Mutating a nanobody against a Psychrobacter barstar-domain protein

The target is a barstar (barnase inhibitor) domain-containing protein from Psychrobacter.

Target sequence: MSQAIYYINQNGINQNGTTLSDSIPEQAVNIPIGKVLDKENLLTSLAKACDFPSYFVHNWDSAWDCLTDSDVTHLQLSLTKTETINTKDFNVFKSIIEDAYKDFGKPQLWVIVSSEIVSSEDKD

Starting nanobody, numbered sequentially along the chain: QVQLVESGGALVQPGGSLRLSCAASGFTLSRYNMRWYRQAPGKEREWVATISRSGSNIAYEDSVKGRFTISRDDARNTVYLQMNSLKPEDTAVYYCAKLRWDAELGGPKISWGQGTQVTVSS

Co-folded model of the target and the binder:
């Protein structure tokens, strides 16, 4: 059964030299996020990426409404350059994706993370 | 006062058809995704169909695909469920539901109608 959200380790490679599976679909729309992931940055970038209509109001309710009307089927969000993540805001964002997917089978989201962050923590 | 009032439920023979209506009052229907649910005796309420606020996206539970059609008439503030080829398994109370996202819950808050009884006699 397919999932709404996939996590891809940008630096993760299978032992045979292929990337950890299931390359991000070519049609996946990028949600550009910079150093800070929070409610305002997520809403701004999602609205641009999905071309939300003029009735979009900058809040979670409106984002869910617009996303469920959107034709977008695949999204990607890279966290490799993100320095600060508001966890509460990110969890709400993910639940919007999950609820839209539950209702309509779309969109799916690929979240790209870096194992370099984990490797850096282990360096002595 | 926000209300959803379902109507059109009846006793019908297998193979028959019914059209359910859900009249909304106290709010503007066109702002909301709308769903139909049903609850058979002794069972949990189950999802049947969803229509997005513009009507551009529609989805159905597998057992009703091809038999049921959800639609909306925002000018009349009404959602419909056309039910064809009815089976005894479709016997249930049918509920219209309005969904509003609630950031505190991290998910949709569901507002239910009163329900309308559909009975398919075998």
């Amino acid at each position: 059964m397919s999932q709404a959200i996939y996590y891809i380790n940008q630096n993760g490679i299978n032992q045979n030299g292929t990337t950890l599976s299931d390359s991000i679909p070519e049609q996946a729309v990028n949600i550009p996020i910079g150093k800070v992931l929070d409610k305002e940055n997520l809403l701004t970038s999602l609205a641009k990426a999905c071309d939300f209509p003029s009735y979009f109001v900058h809040n979670w309710d409106s984002a869910w409404d617009c996303l469920t009307d959107s034709d977008v089927t695949h999204l990607q969000l890279s966290l490799t350059k993100t320095e600060t993540i508001n966890t509460k805001d990110f969890n709400v964002f993910k639940s919007i994706i999950e609820d839209a997917y539950k209702d309509f089978g779309k969109p799916q989201l690929w979240v790209i993370v870096s194992s370099e962050i984990v490797s850096s923590e282990d360096k002595d | 006062q926000v209300q959803l009032v379902e109507s059109g439920g009846a006793l019908v023979q297998p193979g028959g058809s019914l059209r359910l209506s859900c009249a909304a009052s106290g709010f503007t229907l066109s702002r909301y995704n709308m769903r139909w649910y049903r609850q058979a005796p002794g069972k949990e309420r189950e999802w049947v169909a969803t229509i997005s606020r513009s009507g551009s996206n529609i989805a159905y539970e597998d057992s009703v695909k091809g038999r049921f059609t959800i639609s909306r008439d925002d000018a009349r503030n009404t959602v419909y469920l056309q039910m064809n080829s009815l089976k005894p398994e479709d016997t249930a109370v049918y509920y219209c539901a309005k969904l509003r996202w609630d950031a505190e819950l991290g998910g949709p808050k569901i507002s239910w109608g009163q329900g309308t009884q559909v009975t398919v006699s075998s």

Nothing here is measured in a lab: every structure and every effect is a computed prediction.

Step 1. The binder's A59, in CDR2, rests against the target's F104. What does A59Y do?

Result: It is predicted to weaken binding sharply. The nanobody no longer has a reliably modelled position on the target, so there are no new contacts to read. The space beside F104 may be too tight for a tyrosine ring.

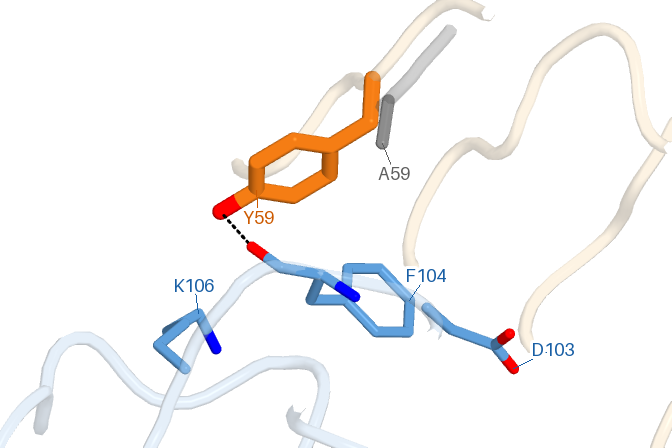
A59Y near target D103, F104 and K106, with the old side chain gray, the new one orange and target residues blue. Each close-up shows one of several predicted models, with close polar atoms joined by dashes; the text counts only contacts that most of the models share.

Step 2. S52, also in CDR2, lies against the target's D69 and hydrogen-bonds to it. How does S52D fare?

Result: It comes out far behind in the prediction, again without a trustworthy placement. The likely cause is that a hydrogen-bond donor gives way to a negative charge, right beside another. The starting sequence remains the working design.

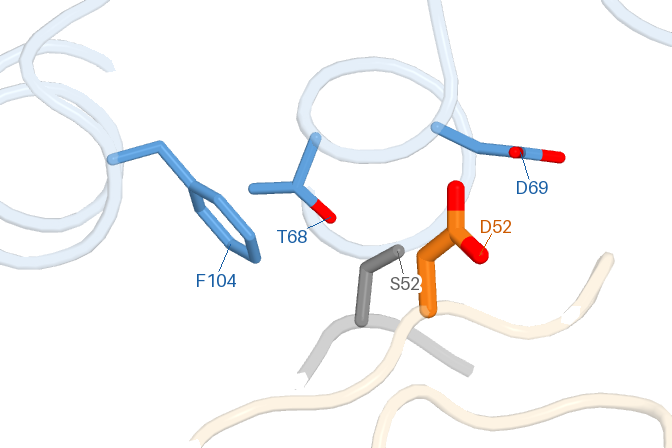
S52D with target T68, D69 and F104.

Step 3. In CDR3, the binder's L99 makes a hydrophobic contact with the target's W64. What happens with L99K?

Result: Predicted affinity increases, and L99K joins the working design. The lysine still touches W64 and adds salt bridges to the target's D99 and D103. It seems to do two jobs, its carbon stem standing in for leucine while its charged tip reaches the acids.

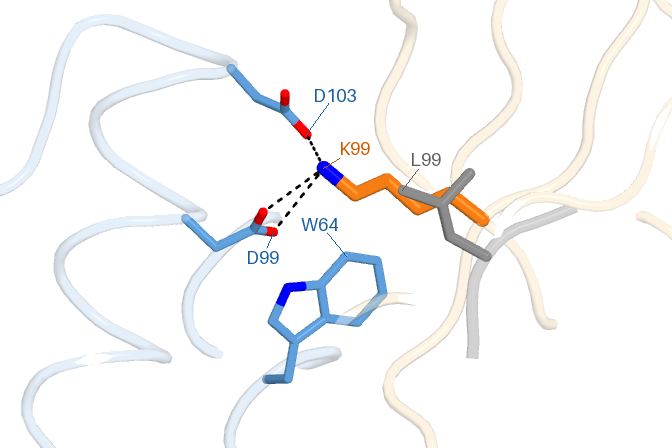
L99K with target W64, D99 and D103.

Step 4. S56 in CDR2 hydrogen-bonds to both the side chain and the backbone of the target's D69. What is the effect of S56R?

Result: This is a better predicted binder, and the mutation is kept. Arginine gives up the bond to the D69 side chain, retains the backbone one, and lies along the target's D71 in a salt bridge. That pairing may help on this acidic loop, although its value could depend on the rest of the design.

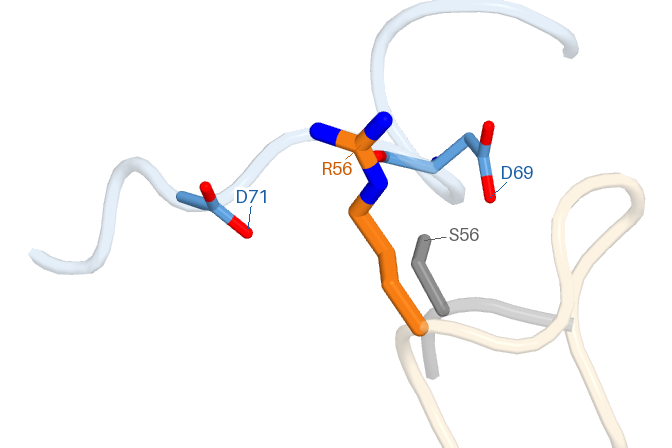
S56R beside target D69 and D71.

Step 5. The binder's P108, in CDR3, sits against the target's D99. Where does P108Y lead?

Result: Predicted affinity decreases steeply. Tyrosine still meets D99, but contacts vanish elsewhere: binder S52 with target F104, binder R53's salt bridge to target D65, and binder A103's backbone bond to target D61. Such scattered losses suggest that the bulky ring shifts the whole nanobody.

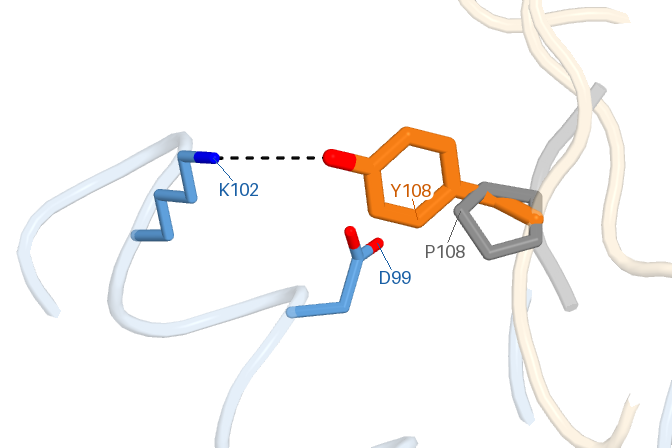
P108Y near target D99 and K102.

Step 6. N57 in CDR2 hydrogen-bonds to the target's K106 and to the backbone of its T68 and S70, while touching its F104. What about N57W?

Result: It is a much poorer predicted binder. Tryptophan leans on target D69, F104 and K106 but makes none of those hydrogen bonds. The extra surface apparently cannot replace asparagine's compact polar network.

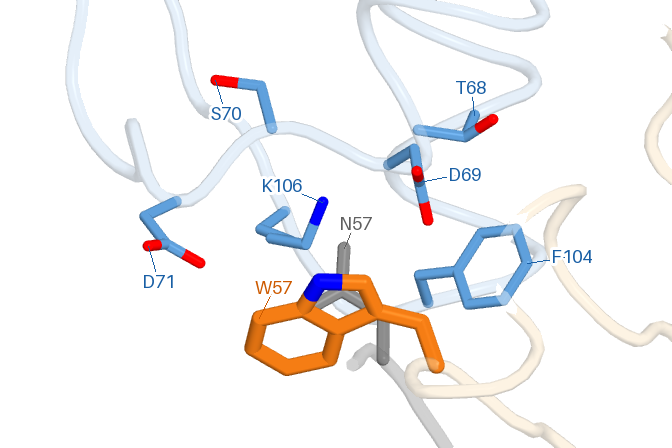
N57W among target T68, D69, S70, D71, F104 and K106.

Step 7. R35 in CDR1 forms a salt bridge with the target's D103, and the binder's R56 holds target D69 and D71. What do R35G and R56P do together?

Result: The pair is predicted to weaken binding. Glycine makes no lasting contact and proline only grazes D69. Losing both salt bridges could be responsible, as could altered backbone flexibility, and neither mutation can be singled out.

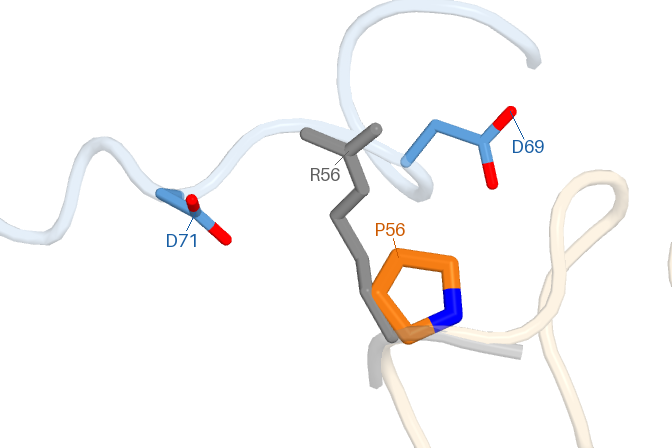
R56P beside target D69 and D71.

Step 8. The binder's S54 bonds to target D69 through both backbone and side chain, while nearby R56 pairs with target D71. How do S54H and R56Y fare?

Result: They come out far behind in the prediction. Histidine keeps the bonds to D69 and adds one to the target's Y55, whereas tyrosine loses D71 and hardly reaches D69. Two rings may crowd this short turn, but the contacts do not fully explain so large a drop.

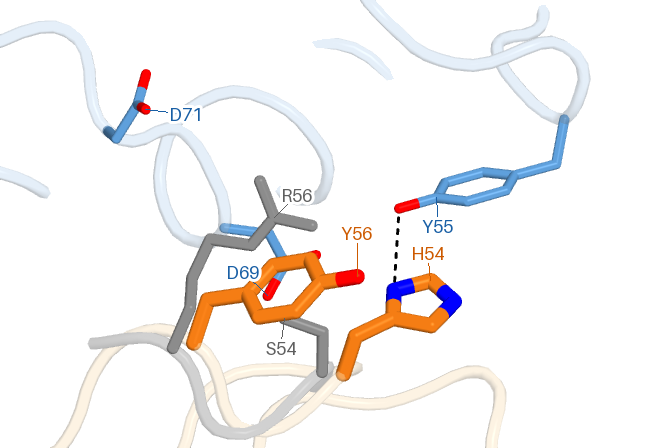
S54H and R56Y with target Y55, D69 and D71.

Step 9. N33 in CDR1 touches target W64 and hydrogen-bonds to target T68. The binder's A103, in CDR3, touches target W60 and bonds through its backbone to target D61. What follows from N33Q with A103Y?

Result: The pair is predicted to strengthen binding, and both enter the working design. Glutamine keeps W64, reaches target F104 and trades the T68 bond for one to target D103. Tyrosine preserves alanine's contacts, adding the target's V92 and a hydrogen bond to its K88. Longer reach plausibly helps, though either mutation or both could supply the gain.

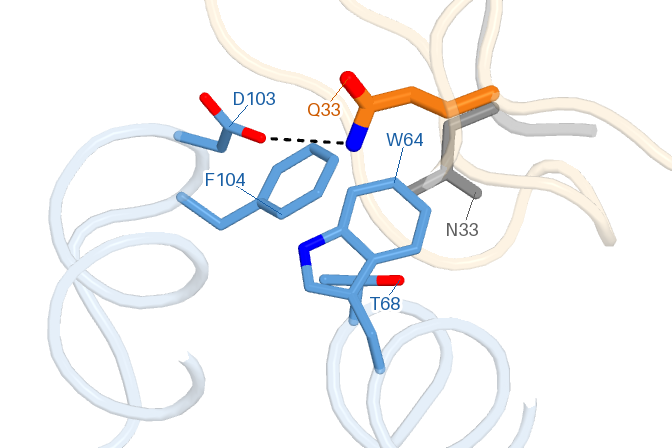
N33Q with target W64, T68, D103 and F104.

Step 10. In CDR2, R53 rests on target Y55 and forms a salt bridge with target D65, while I58 just brushes target F104. What do R53K and I58V change?

Result: Predicted affinity stays about level, so neither is adopted. Lysine keeps the salt bridge, loses Y55 and gains a backbone bond to target D69. Valine stays peripheral. Both mutations preserve the original chemistry, which probably explains the tie.

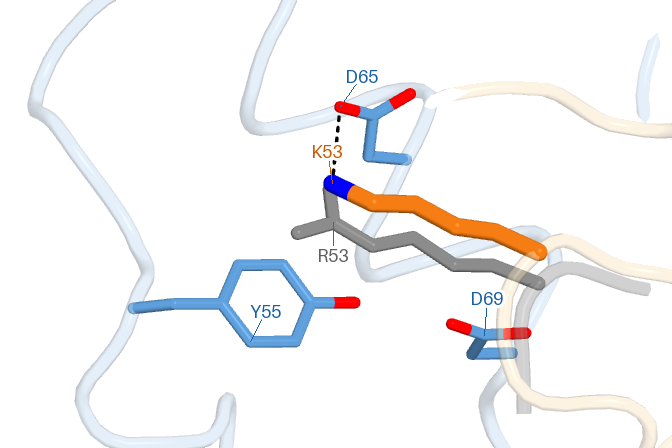
R53K with target Y55, D65 and D69.

Step 11. The binder's D102, in CDR3, sits close to another negative charge, the target's D61. How does D102S turn out?

Result: It draws level in the prediction and is not kept. Serine removes the like-charge pairing and scarcely meets D61. Next door, the binder's W101 gains target V92 but loses target D61 and S95, so any relief may be offset.

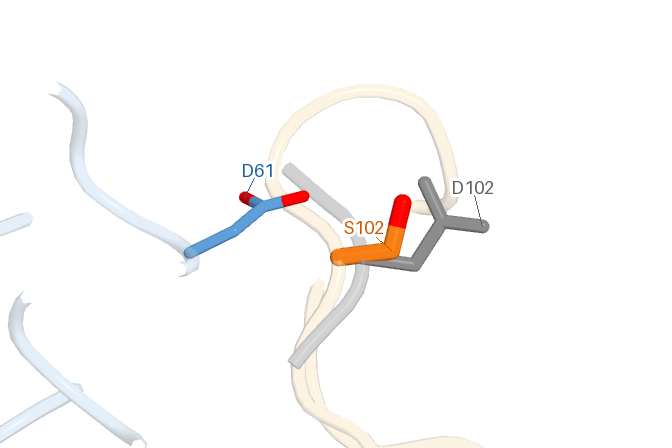
D102S beside target D61.

Step 12. The binder's P108 still lies against the target's D99. What does P108A do?

Result: Predicted binding is essentially unchanged, and proline stays. Alanine makes only glancing contact with D99. Taken with step 5, this suggests that the contact matters little, provided the side chain is small enough to fit.

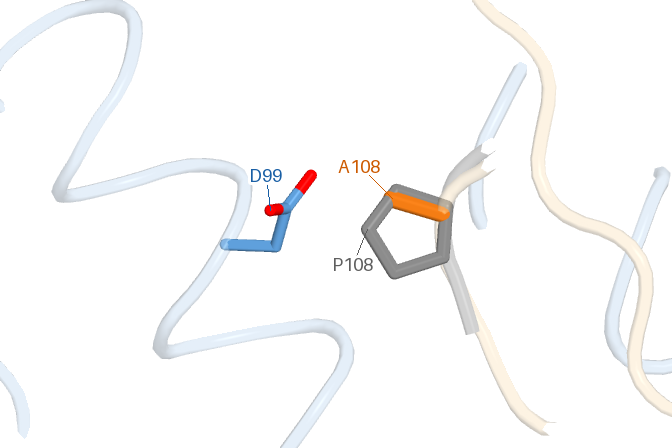
P108A beside target D99.

Step 13. The binder's Q33 contacts target W64, F104 and D103, and its R56 engages target D69 and D71. What happens with Q33G plus R56Y?

Result: Predicted affinity decreases greatly. Glycine offers only a backbone bond to target D65, and tyrosine touches D71 without a charge to pair with it. Binder K99 also leaves W64, and binder R53 loses its salt bridge. The interface appears to rearrange, with each mutation's share unknown.

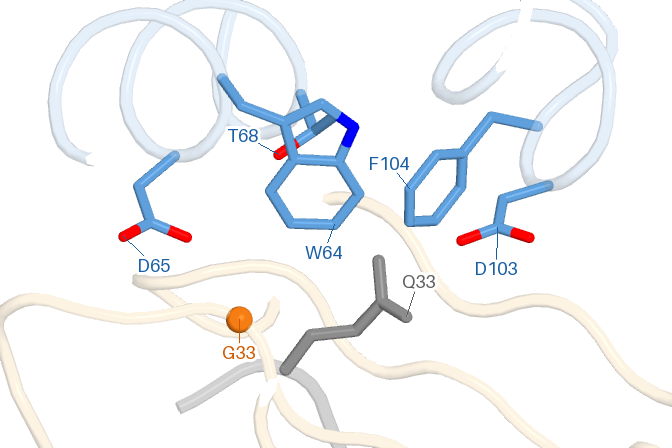
Q33G among target W64, D65, T68, D103 and F104.

Step 14. In the working design, R56 bonds to the backbone of target D69 and pairs with target D71. What is the effect of R56A alone?

Result: Predicted affinity holds roughly steady, and arginine is retained. Alanine loses D71 and only skims D69, so the contacts do not explain the tie. Despite step 4, the salt bridge looks dispensable here, perhaps because the mutations of step 9 now support the interface.

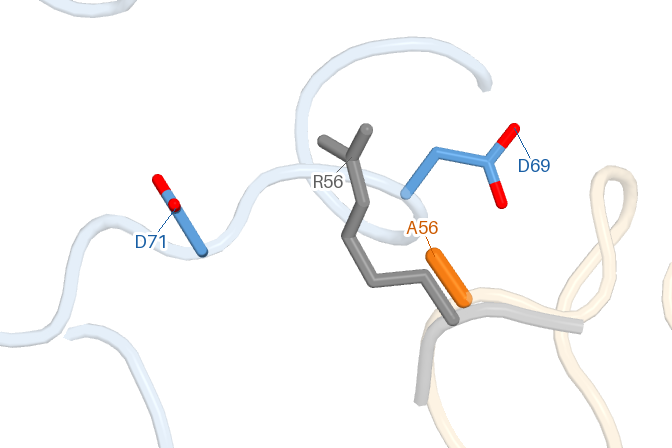
R56A beside target D69 and D71.

Step 15. The binder's K99 lies against target W64 and forms salt bridges with target D99 and D103. How does K99Y compare?

Result: It is a poorer predicted binder. Tyrosine keeps W64 and hydrogen-bonds to D99, but both salt bridges go, and binder Q33 lets go of target D103 and F104. With leucine and tyrosine both trailing lysine, positive charge is the likely advantage.

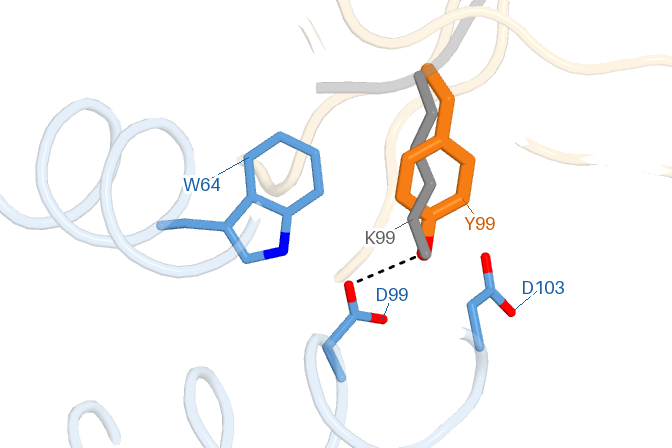
K99Y with target W64, D99 and D103.

Step 16. The binder's R35 makes a salt bridge to the target's D103. What does R35N do?

Result: It comes out about even in the prediction and is not adopted. Asparagine has no persistent contact with the target. Arginine may be redundant because the binder's K99 and Q33 also engage D103.

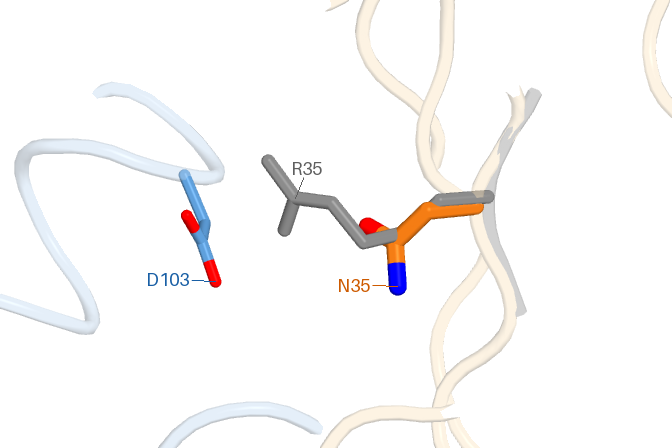
R35N near target D103.

The best design overall carries N33Q, S56R, L99K and A103Y. It is a far better predicted binder than the start, with a confidently modelled interface.

Final sequence: QVQLVESGGALVQPGGSLRLSCAASGFTLSRYQMRWYRQAPGKEREWVATISRSGRNIAYEDSVKGRFTISRDDARNTVYLQMNSLKPEDTAVYYCAKKRWDYELGGPKISWGQGTQVTVSS

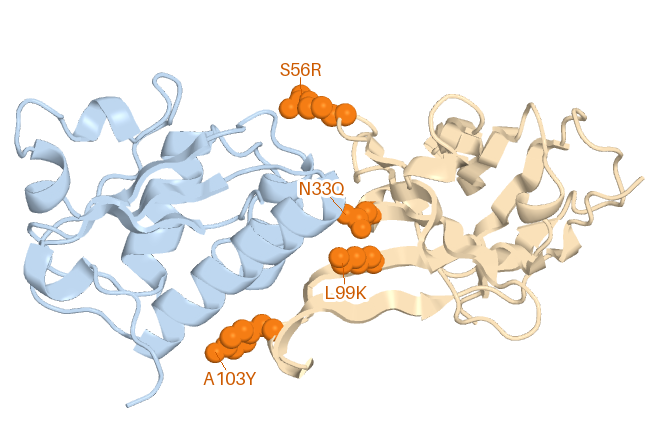
The final complex, with the target pale blue, the binder pale orange and the side chains that differ from the start as orange spheres.

So what does this target want? It presents acidic residues around exposed aromatic rings, and the predictions favor side chains that serve both. The clearest case is lysine at binder position 99, which touches target W64 while pairing with target D99 and D103. Glutamine at 33 and tyrosine at 103 are favored as a pair, each mixing surface contact with hydrogen bonding. The binder's W101 spreads across the target's helices and looks central, though no step tests it.

In CDR2, the predictions favor small polar residues along the target's T68 to S70 stretch: serine at 52, asparagine at 57 and possibly serine at 54, which is only mutated in a pair. Arginine at 56 helps when introduced but can later give way to alanine, much as arginine at 35 can give way to asparagine.

The predictions argue against an acid at binder position 52, large rings at 57, 59 or 108, and loss of the charge at 99. Every combination with tyrosine or proline at 56 also falls behind, including those with glycine at 33 or 35, although the blame within each pair is unresolved.